# Substitutions in a minibinder against a Kocuria head-tail adaptor protein

Target, the head-tail adaptor protein from Kocuria: MILLPNATAVILRPRVVNDMGSEFVDWEHPERIEFPGPCHVQDGATTETFERADSVETAYTLWAPLTPAVKPNDRVEFTYTAPPVTGTVTGLQVHGRPRVMIDPVDPDDSFQRVELTRLEG

Starting minibinder, 67 residues: GEEELLRAVDERSGQDPDDIFLNVMYDAPELSMSQRRAAERRFAALPGYTLEALREVVREAVAEARQ

Backbone model:
Amino acid sequence: MILLPNATAVILRPRVVNDMGSEFVDWEHPERIEFPGPCHVQDGATTETFERADSVETAYTLWAPLTPAVKPNDRVEFTYTAPPVTGTVTGLQVHGRPRVMIDPVDPDDSFQRVELTRLEG
Amino acid sequence: GEEELLRAVDERSGQDPDDIFLNVMYDAPELSMSQRRAAERRFAALPGYTLEALREVVREAVAEARQ
């Protein structure tokens, strides 16, 4: 349902373990959750560019199926599906909250727009 | 409205044509998904890309939405 699909993507979700009232984030064994359909990935931000005090810039914007819902602590990997561009991009984290659009006529046309930044490297 | 969408196209001139199209279509709350897919078909059918051709695809999409 995504316009101009060019990639597939996987959510990497850390497990949160509650141990005696303290929460720990487990990145050693993240859950891998594949999107059920193709996505569109664009280099950089949409029409709005954020300049923040932390100097983190949007590396990619992802348009994805609404399900599974992307959460703020997720990481993402995507693989280009169309020549001439190939390869898998890793080391991306979700920035902010995804923007969700619900289609009132056909819920399967609903989508989320996700901003991705590079993990520090 | 049409003027805002065409301005968005113009402001993005020089970007990848696919990215311009996708951003403008998804930032147009007045269009349904079926209208966006119709515009996608027109965009894909262009014999060659120019910014004016993309503007015309946008105009046609908005005109159909108002019917």

The site combines the target's N-terminal Met1, Leu3 and Leu4, a strand surface bearing His40, Gln42, Trp63, Phe111 and Arg113, and the acidic Asp109. The binder meets it with helices 2 and 3. All structures and binding outcomes here are computed by a model, and none is measured experimentally.

Each round makes substitutions in the incumbent, the best binder so far, which is replaced only when a variant outperforms it. Residues belong to the binder unless marked as the target's.

## Round 1: Phe43 to Leu, Glu64 to Ala

Q: Does predicted binding get worse or better with Phe43 to Leu and Glu64 to Ala?

A: Better, most likely, and both are kept. In helix 3, Phe43 rests against target Leu4, while the smaller Leu makes no lasting contact. Position 64, in helix 4, stays off the interface. The binder shifts: Tyr26 and Met33 leave target Leu3, Met33 reaches target Asp103, and Arg41 forms a salt bridge with target Asp109. This reseating may explain the gain, though neither substitution is tested alone.

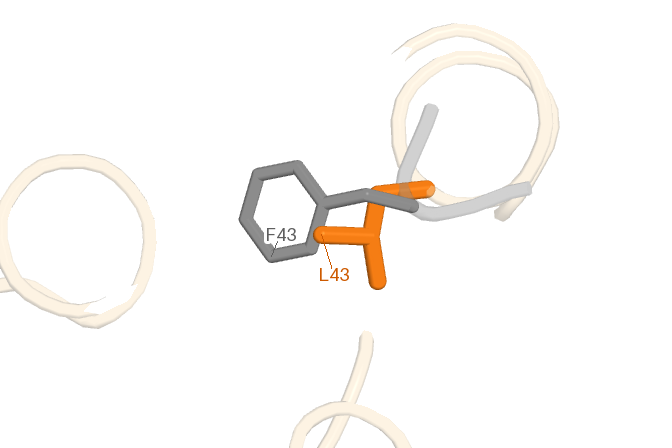
Phe43 to Leu, with no target residue near enough to draw; close-ups show old side chains gray, new ones orange and target residues blue. Only one of the repeated predictions is pictured each time, with dashes for its possible hydrogen bonds; the text counts only contacts that most of the models share.

## Round 2: Asp27 to Glu, Arg37 to Lys

Q: How do Asp27 to Glu and Arg37 to Lys affect affinity?

A: Predicted affinity decreases, so the incumbent stays. Asp27 in helix 2 grazes target Thr46 and Thr47, whereas Glu finds no stable partner. Arg37 in helix 3 hydrogen-bonds to the backbone of target Met1 and Asp109 and pairs with the latter's charge; Lys merely leans on Met1. The binder moves, also losing Asn23's hydrogen bond to target Gln42 and Arg41's salt bridge. These polar losses plausibly account for the decline.

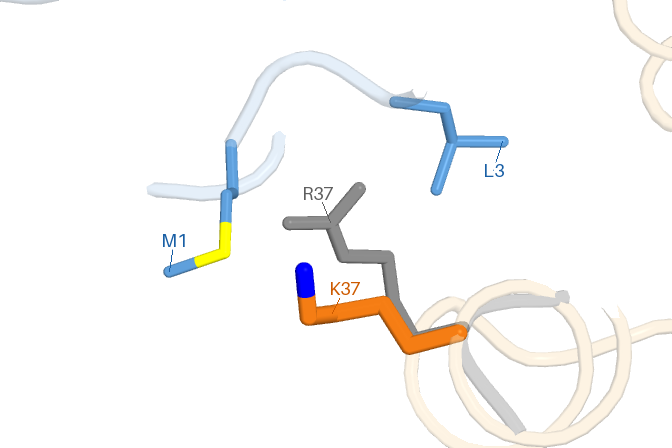
Arg37 to Lys, with target Met1 and Leu3.

## Round 3: Asp27 to Glu

Q: What does Asp27 to Glu alone do to affinity?

A: It sharply lowers predicted affinity, and the model cannot place the binder reliably. Glu keeps the charge and adds just one methylene. Asp27's faint contact with target Thr46 and Thr47 does not explain so large a fall.

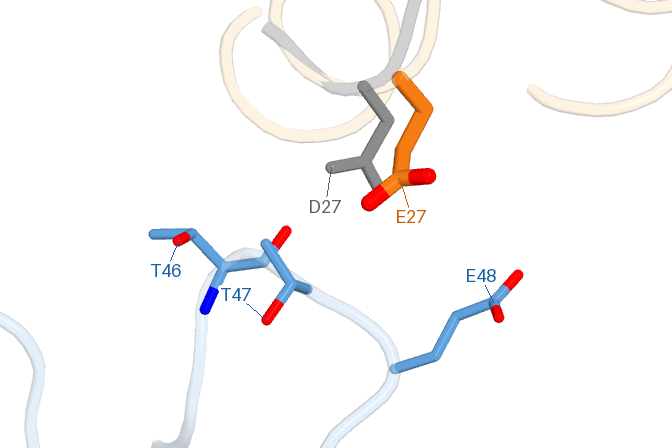
Asp27 to Glu, with target Thr46, Thr47 and Glu48.

## Round 4: Arg37 to Leu

Q: Is Arg37 to Leu an upgrade over the incumbent?

A: No, it is a large predicted downgrade, with no dependable binding mode. Leu might mimic Arg's nonpolar contact with target Leu3, but its side chain can neither hydrogen-bond to the backbone of target Met1 nor complement target Asp109. The position appears to need a positively charged donor.

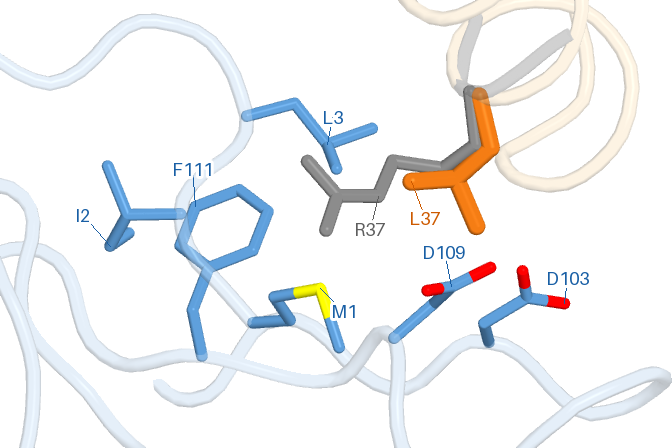
Arg37 to Leu, with target Met1, Leu3 and Asp109.

## Round 5: Tyr26 to Phe, Met33 to Leu

Q: Is binding better or worse with Tyr26 to Phe and Met33 to Leu?

A: Much worse, the model predicts, and the placement becomes uncertain. Tyr26 in helix 2 lies against target Trp63 and Phe111, and Met33 in helix 3 against target Asp103 and Phe111. Phe drops a hydroxyl, and Leu replaces a flexible chain with a branched one. Shape may matter beyond hydrophobicity here, but either change could be responsible.

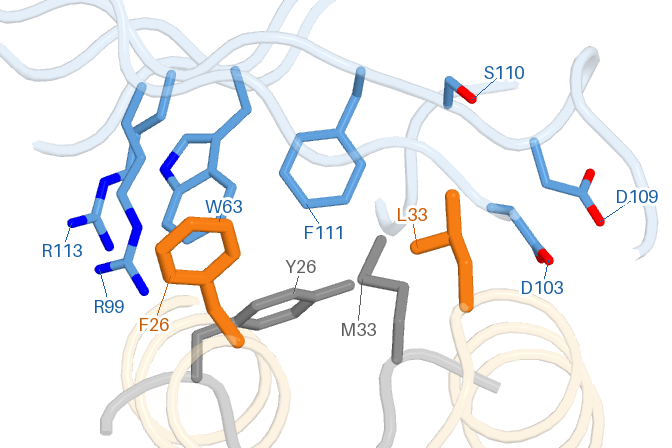
Tyr26 to Phe and Met33 to Leu, with target Trp63, Asp103 and Phe111.

## Round 6: Phe21 to Ile, Tyr26 to Gln

Q: What is the effect of Phe21 to Ile and Tyr26 to Gln on affinity?

A: Predicted affinity decreases greatly, and no convincing complex emerges. Helix 2 loses the ring that touches target Leu4 and the one that meets target Trp63 and Phe111. Polar Gln seems a poor partner for that aromatic patch, although β-branched Ile could also unsettle the helix.

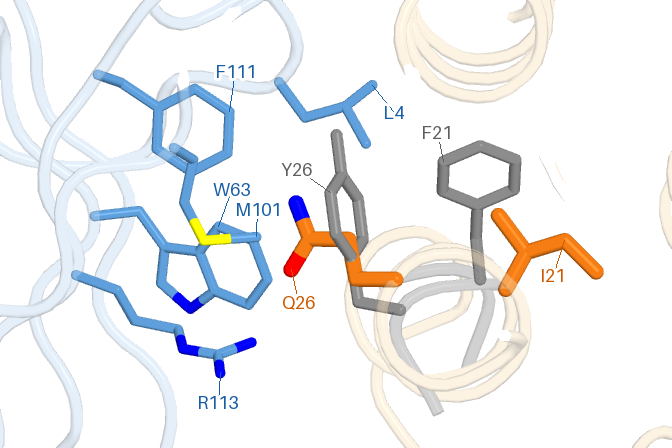
Tyr26 to Gln and Phe21 to Ile, with target Leu4, Trp63 and Phe111.

## Round 7: Arg41 to His

Q: What does Arg41 to His do to the binder's affinity?

A: It lowers it steeply in the prediction, leaving the binder's position unresolved. Arg41 reaches from helix 3 to form a salt bridge with target Asp109. His is shorter and mostly uncharged at neutral pH, so it probably cannot sustain that pairing.

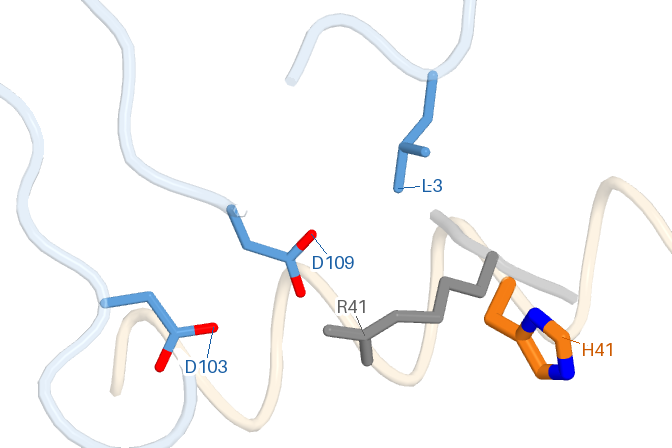
Arg41 to His, with target Leu3, Asp103 and Asp109.

## Round 8: Asp19 to Tyr, Arg37 to Thr

Q: Do Asp19 to Tyr and Arg37 to Thr improve on the incumbent?

A: No, they are a major predicted downgrade, without a trustworthy fit. Asp19 in helix 2 hydrogen-bonds to target His40 and sits against target Gln42, where Tyr may be too bulky. Thr lacks Arg37's reach and charge toward target Asp109. Either could suffice.

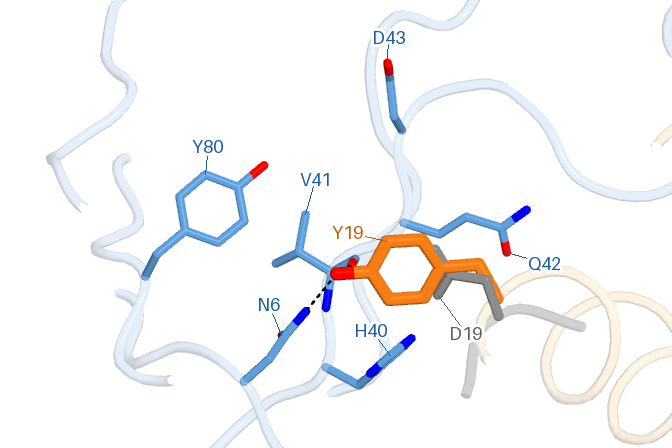
Asp19 to Tyr, with target His40, Val41 and Gln42.

## Round 9: Asp19 to Ser, Ala44 to Ser

Q: Does binding get worse or better with Asp19 to Ser and Ala44 to Ser?

A: Far worse, most likely; the model settles on no clear arrangement. Ser19 may be too short to reach target His40. Ala44 in helix 3 touches target Leu3, and Ser brings a hydroxyl to that greasy contact. Their separate costs are unknown.

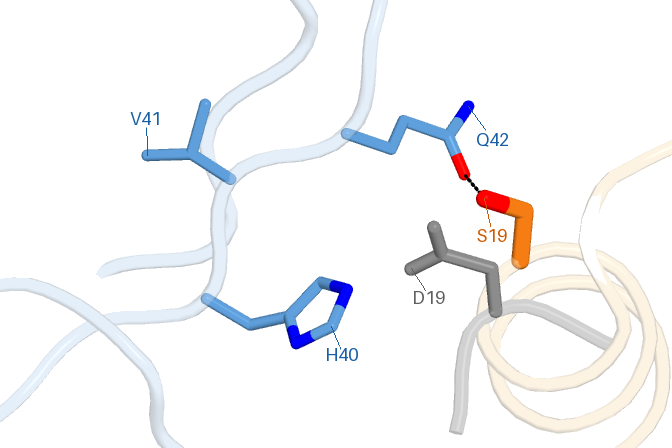
Asp19 to Ser, with target His40, Val41 and Gln42.

## Round 10: Arg37 to Lys, Tyr49 to Arg

Q: How does affinity respond to Arg37 to Lys and Tyr49 to Arg?

A: Predicted affinity increases greatly, and this variant becomes the incumbent. Lys37 keeps the backbone hydrogen bonds to target Met1 and Asp109 and trades target Leu3 for Phe111, although its salt bridge lapses. In the loop after helix 3, Tyr49 has no lasting contact, while Arg lies against target Leu4, presumably using its long nonpolar stem. Met33 also gains target Ile102. The broader contact may explain the pair's success.

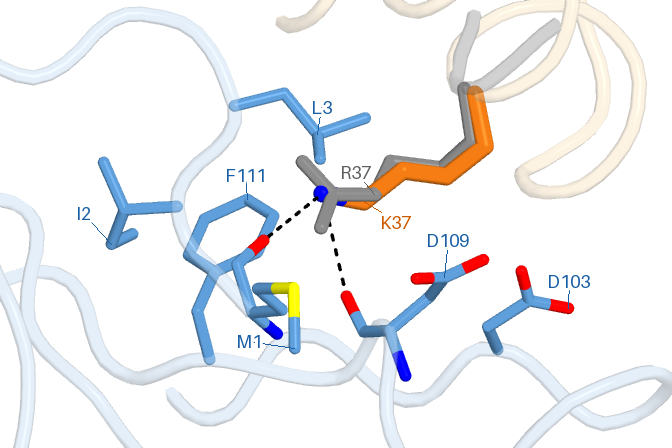
Arg37 to Lys, with target Met1, Asp109 and Phe111.

## Round 11: Asn23 to His, Arg41 to Tyr

Q: What do Asn23 to His and Arg41 to Tyr do to affinity?

A: They lower predicted affinity drastically, and the docking is unreliable. Asn23 in helix 2 hydrogen-bonds to target Gln42, a geometry that a His ring may not match. Arg41 touches target Leu3 and pairs with target Asp109. Tyr removes its charge, echoing round 7, though the blame here cannot be divided.

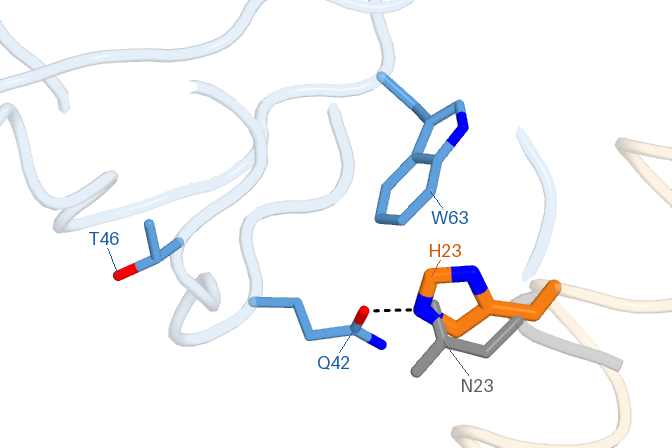
Asn23 to His, with target Gln42, Thr46 and Trp63.

## Round 12: Asp27 to Glu

Q: Is Asp27 to Glu an upgrade over the present incumbent?

A: Yes, it is a predicted upgrade and is carried forward. Asp27 now touches target Thr47 and forms a salt bridge with target Arg113. Glu keeps only the bridge, while Asp19 gains a backbone hydrogen bond to target Gln42.

The same substitution hurts in round 3, so its extra length seems useful only in a suitably seated binder. This variant also differs from that of round 2 solely by Arg49, which points to that residue's value in this background.

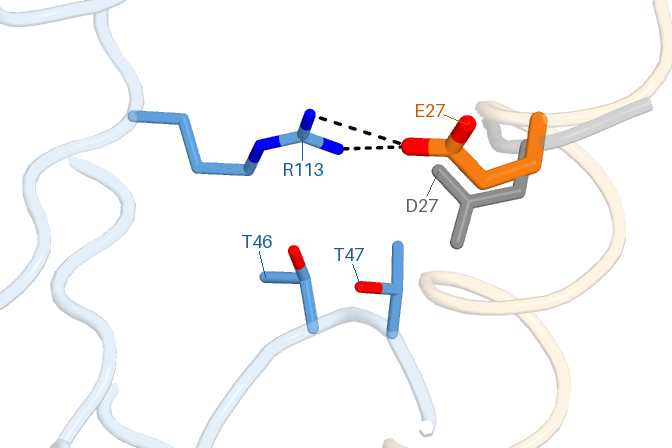
Asp27 to Glu, with target Thr46, Thr47 and Arg113.

## Round 13: Phe21 to Trp, Glu27 to Gln

Q: Is binding worse or better with Phe21 to Trp and Glu27 to Gln?

A: Much worse, most likely, with the complex poorly defined. Gln has Glu's shape but no charge to pair with target Arg113. Phe21 only brushes target Leu4, and the larger Trp may crowd its surroundings. The lost charge is a plausible cause, but it is not isolated.

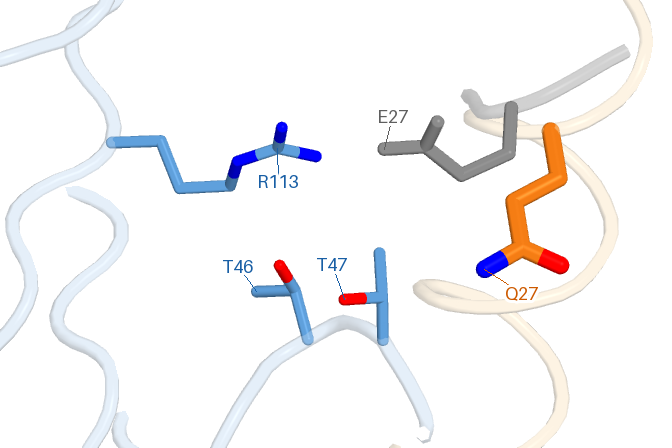
Glu27 to Gln, with target Thr46, Thr47 and Arg113.

## Round 14: Asp19 to Asn, Ala44 to Leu

Q: What effect do Asp19 to Asn and Ala44 to Leu have on affinity?

A: Predicted affinity decreases sharply. Asn19 still hydrogen-bonds to target His40 and touches target Gln42, but loses the backbone bond there. Leu44 meets target Leu4 instead of Leu3. Lys37 gains a salt bridge with target Asp109 but releases target Met1, and Met33 leaves target Met101 and Ile102. Added bulk at 44 may displace helix 3, though the neutralized Asp19 could also matter.

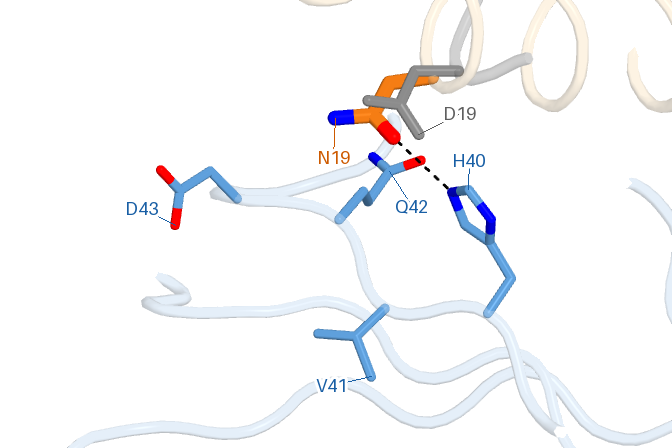
Asp19 to Asn, with target His40, Val41 and Gln42.

## Round 15: Gln15 to Leu

Q: What does Gln15 to Leu do to affinity?

A: It lowers predicted affinity greatly. Gln15, in the loop before helix 2, has no regular partner, while Leu skims target Gln42. The binder shifts, and Leu22 swaps target Leu4 for Leu3. Phe21 gains target Leu4 and Asn23 gains target Trp63, but Met33 loses target Met101 and Asp19 its backbone bond. This peripheral residue apparently influences how the whole binder sits.

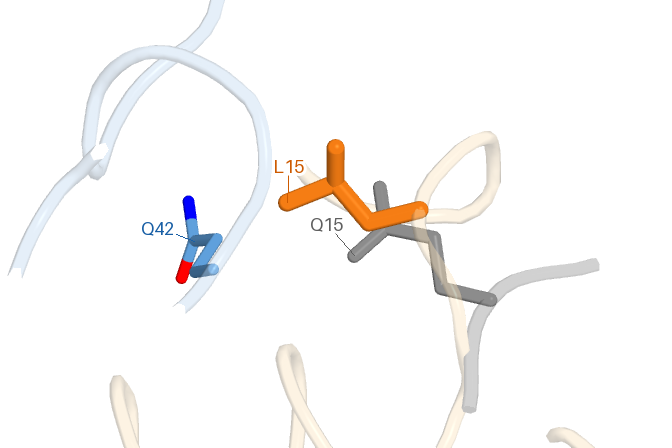
Gln15 to Leu, with target Gln42.

## Round 16: Leu43 to Phe, Leu46 to Ser

Q: Are Leu43 to Phe and Leu46 to Ser an upgrade?

A: No, they are a large predicted downgrade. Phe43 presses on target Leu4, which Leu only grazes, and loop position 46 stays off the interface. Lys37 gains a salt bridge with target Asp109 but loses target Met1 and Phe111, and Asp19's backbone bond goes. The ring may misalign helix 3, or Ser may weaken the binder's own packing.

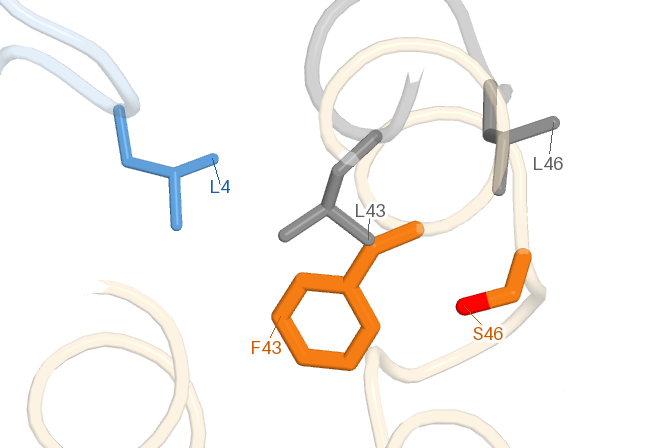
Leu43 to Phe and Leu46 to Ser, with target Leu4.

## Round 17: Asp16 to Pro, Leu31 to Phe

Q: Does binding get worse or better with Asp16 to Pro and Leu31 to Phe?

A: Most likely neither, so the incumbent stays. Both loop positions lack lasting target contacts before and after. Arg12 gains a hydrogen bond to the backbone of target Thr46, while Asp19 loses its backbone bond to target Gln42. That loss alone therefore seems insufficient to explain the preceding declines.

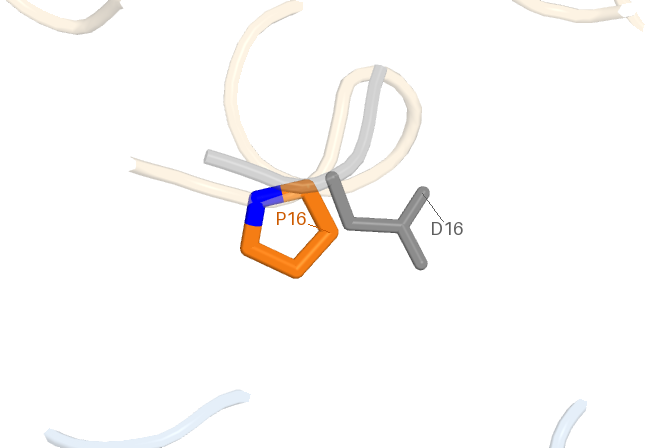
Asp16 to Pro, with no target residue near enough to draw.

## Round 18: Asp18 to Ile, Ala44 to Ile

Q: How do Asp18 to Ile and Ala44 to Ile affect affinity?

A: Predicted affinity decreases steeply. Asp18 in helix 2 rests against target Leu4, which Ile scarcely reaches. Ile44 moves from target Leu3 to Leu4, Arg49 loses its contact there, and Asp19's backbone bond disappears. As in round 14, bulk at 44 may disturb the fit, but a second substitution clouds the inference.

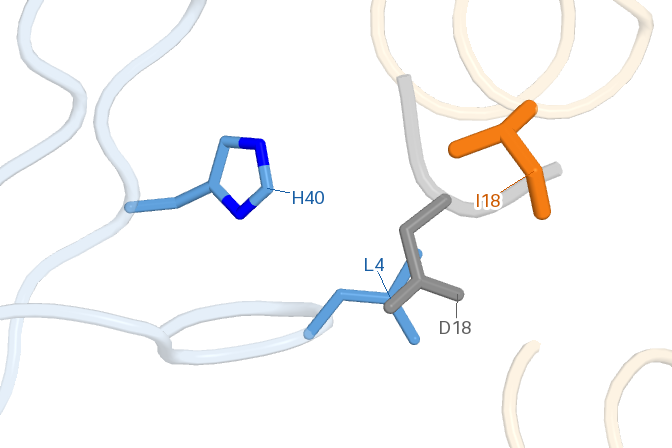
Asp18 to Ile, with target Leu4 and His40.

## The resulting design

The best design is that of round 12, combining Asp27 to Glu, Arg37 to Lys, Phe43 to Leu, Tyr49 to Arg and Glu64 to Ala. Its interface is modelled confidently, and its predicted binding is far better than the starting binder's.

Final sequence: GEEELLRAVDERSGQDPDDIFLNVMYEAPELSMSQRKAAERRLAALPGRTLEALREVVREAVAAARQ

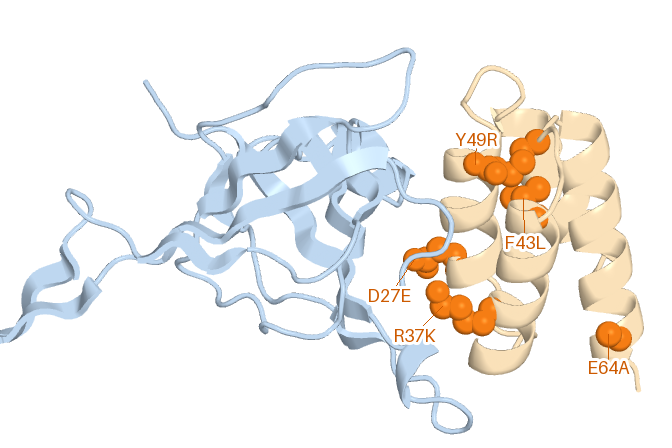
The whole final complex, with the target pale blue, the binder pale orange and side chains that differ from the start as orange spheres.

## What this target wants from a binder

The predictions favor a hydrophobic center, with Leu22 against target Leu4, His40 and Trp63, and aromatic Tyr26 and flexible Met33 sharing target Met101 and Phe111. Around target Leu3 and Leu4, they favor Asp18, Glu40, a small Ala44 and the long Arg49.

Polar partners frame this center. The favored design has Asp19 hydrogen-bonding to target His40, Asn23 to target Gln42, Ser34 to target Asp103, and Glu40 to the backbone of target Leu3. Acidic Glu27 faces target Arg113, while basic Lys37 and Arg41 serve the backbone of target Met1 and the charge of target Asp109.

The predictions most clearly disfavor removing the positive charge at 37 or 41 and placing Leu at 15. Replacing Asp19 or Tyr26, neutralizing Glu27 and enlarging Ala44 also fare badly, though only in paired substitutions. Even a conservative change such as Asp27 to Glu needs judging in the design that will carry it.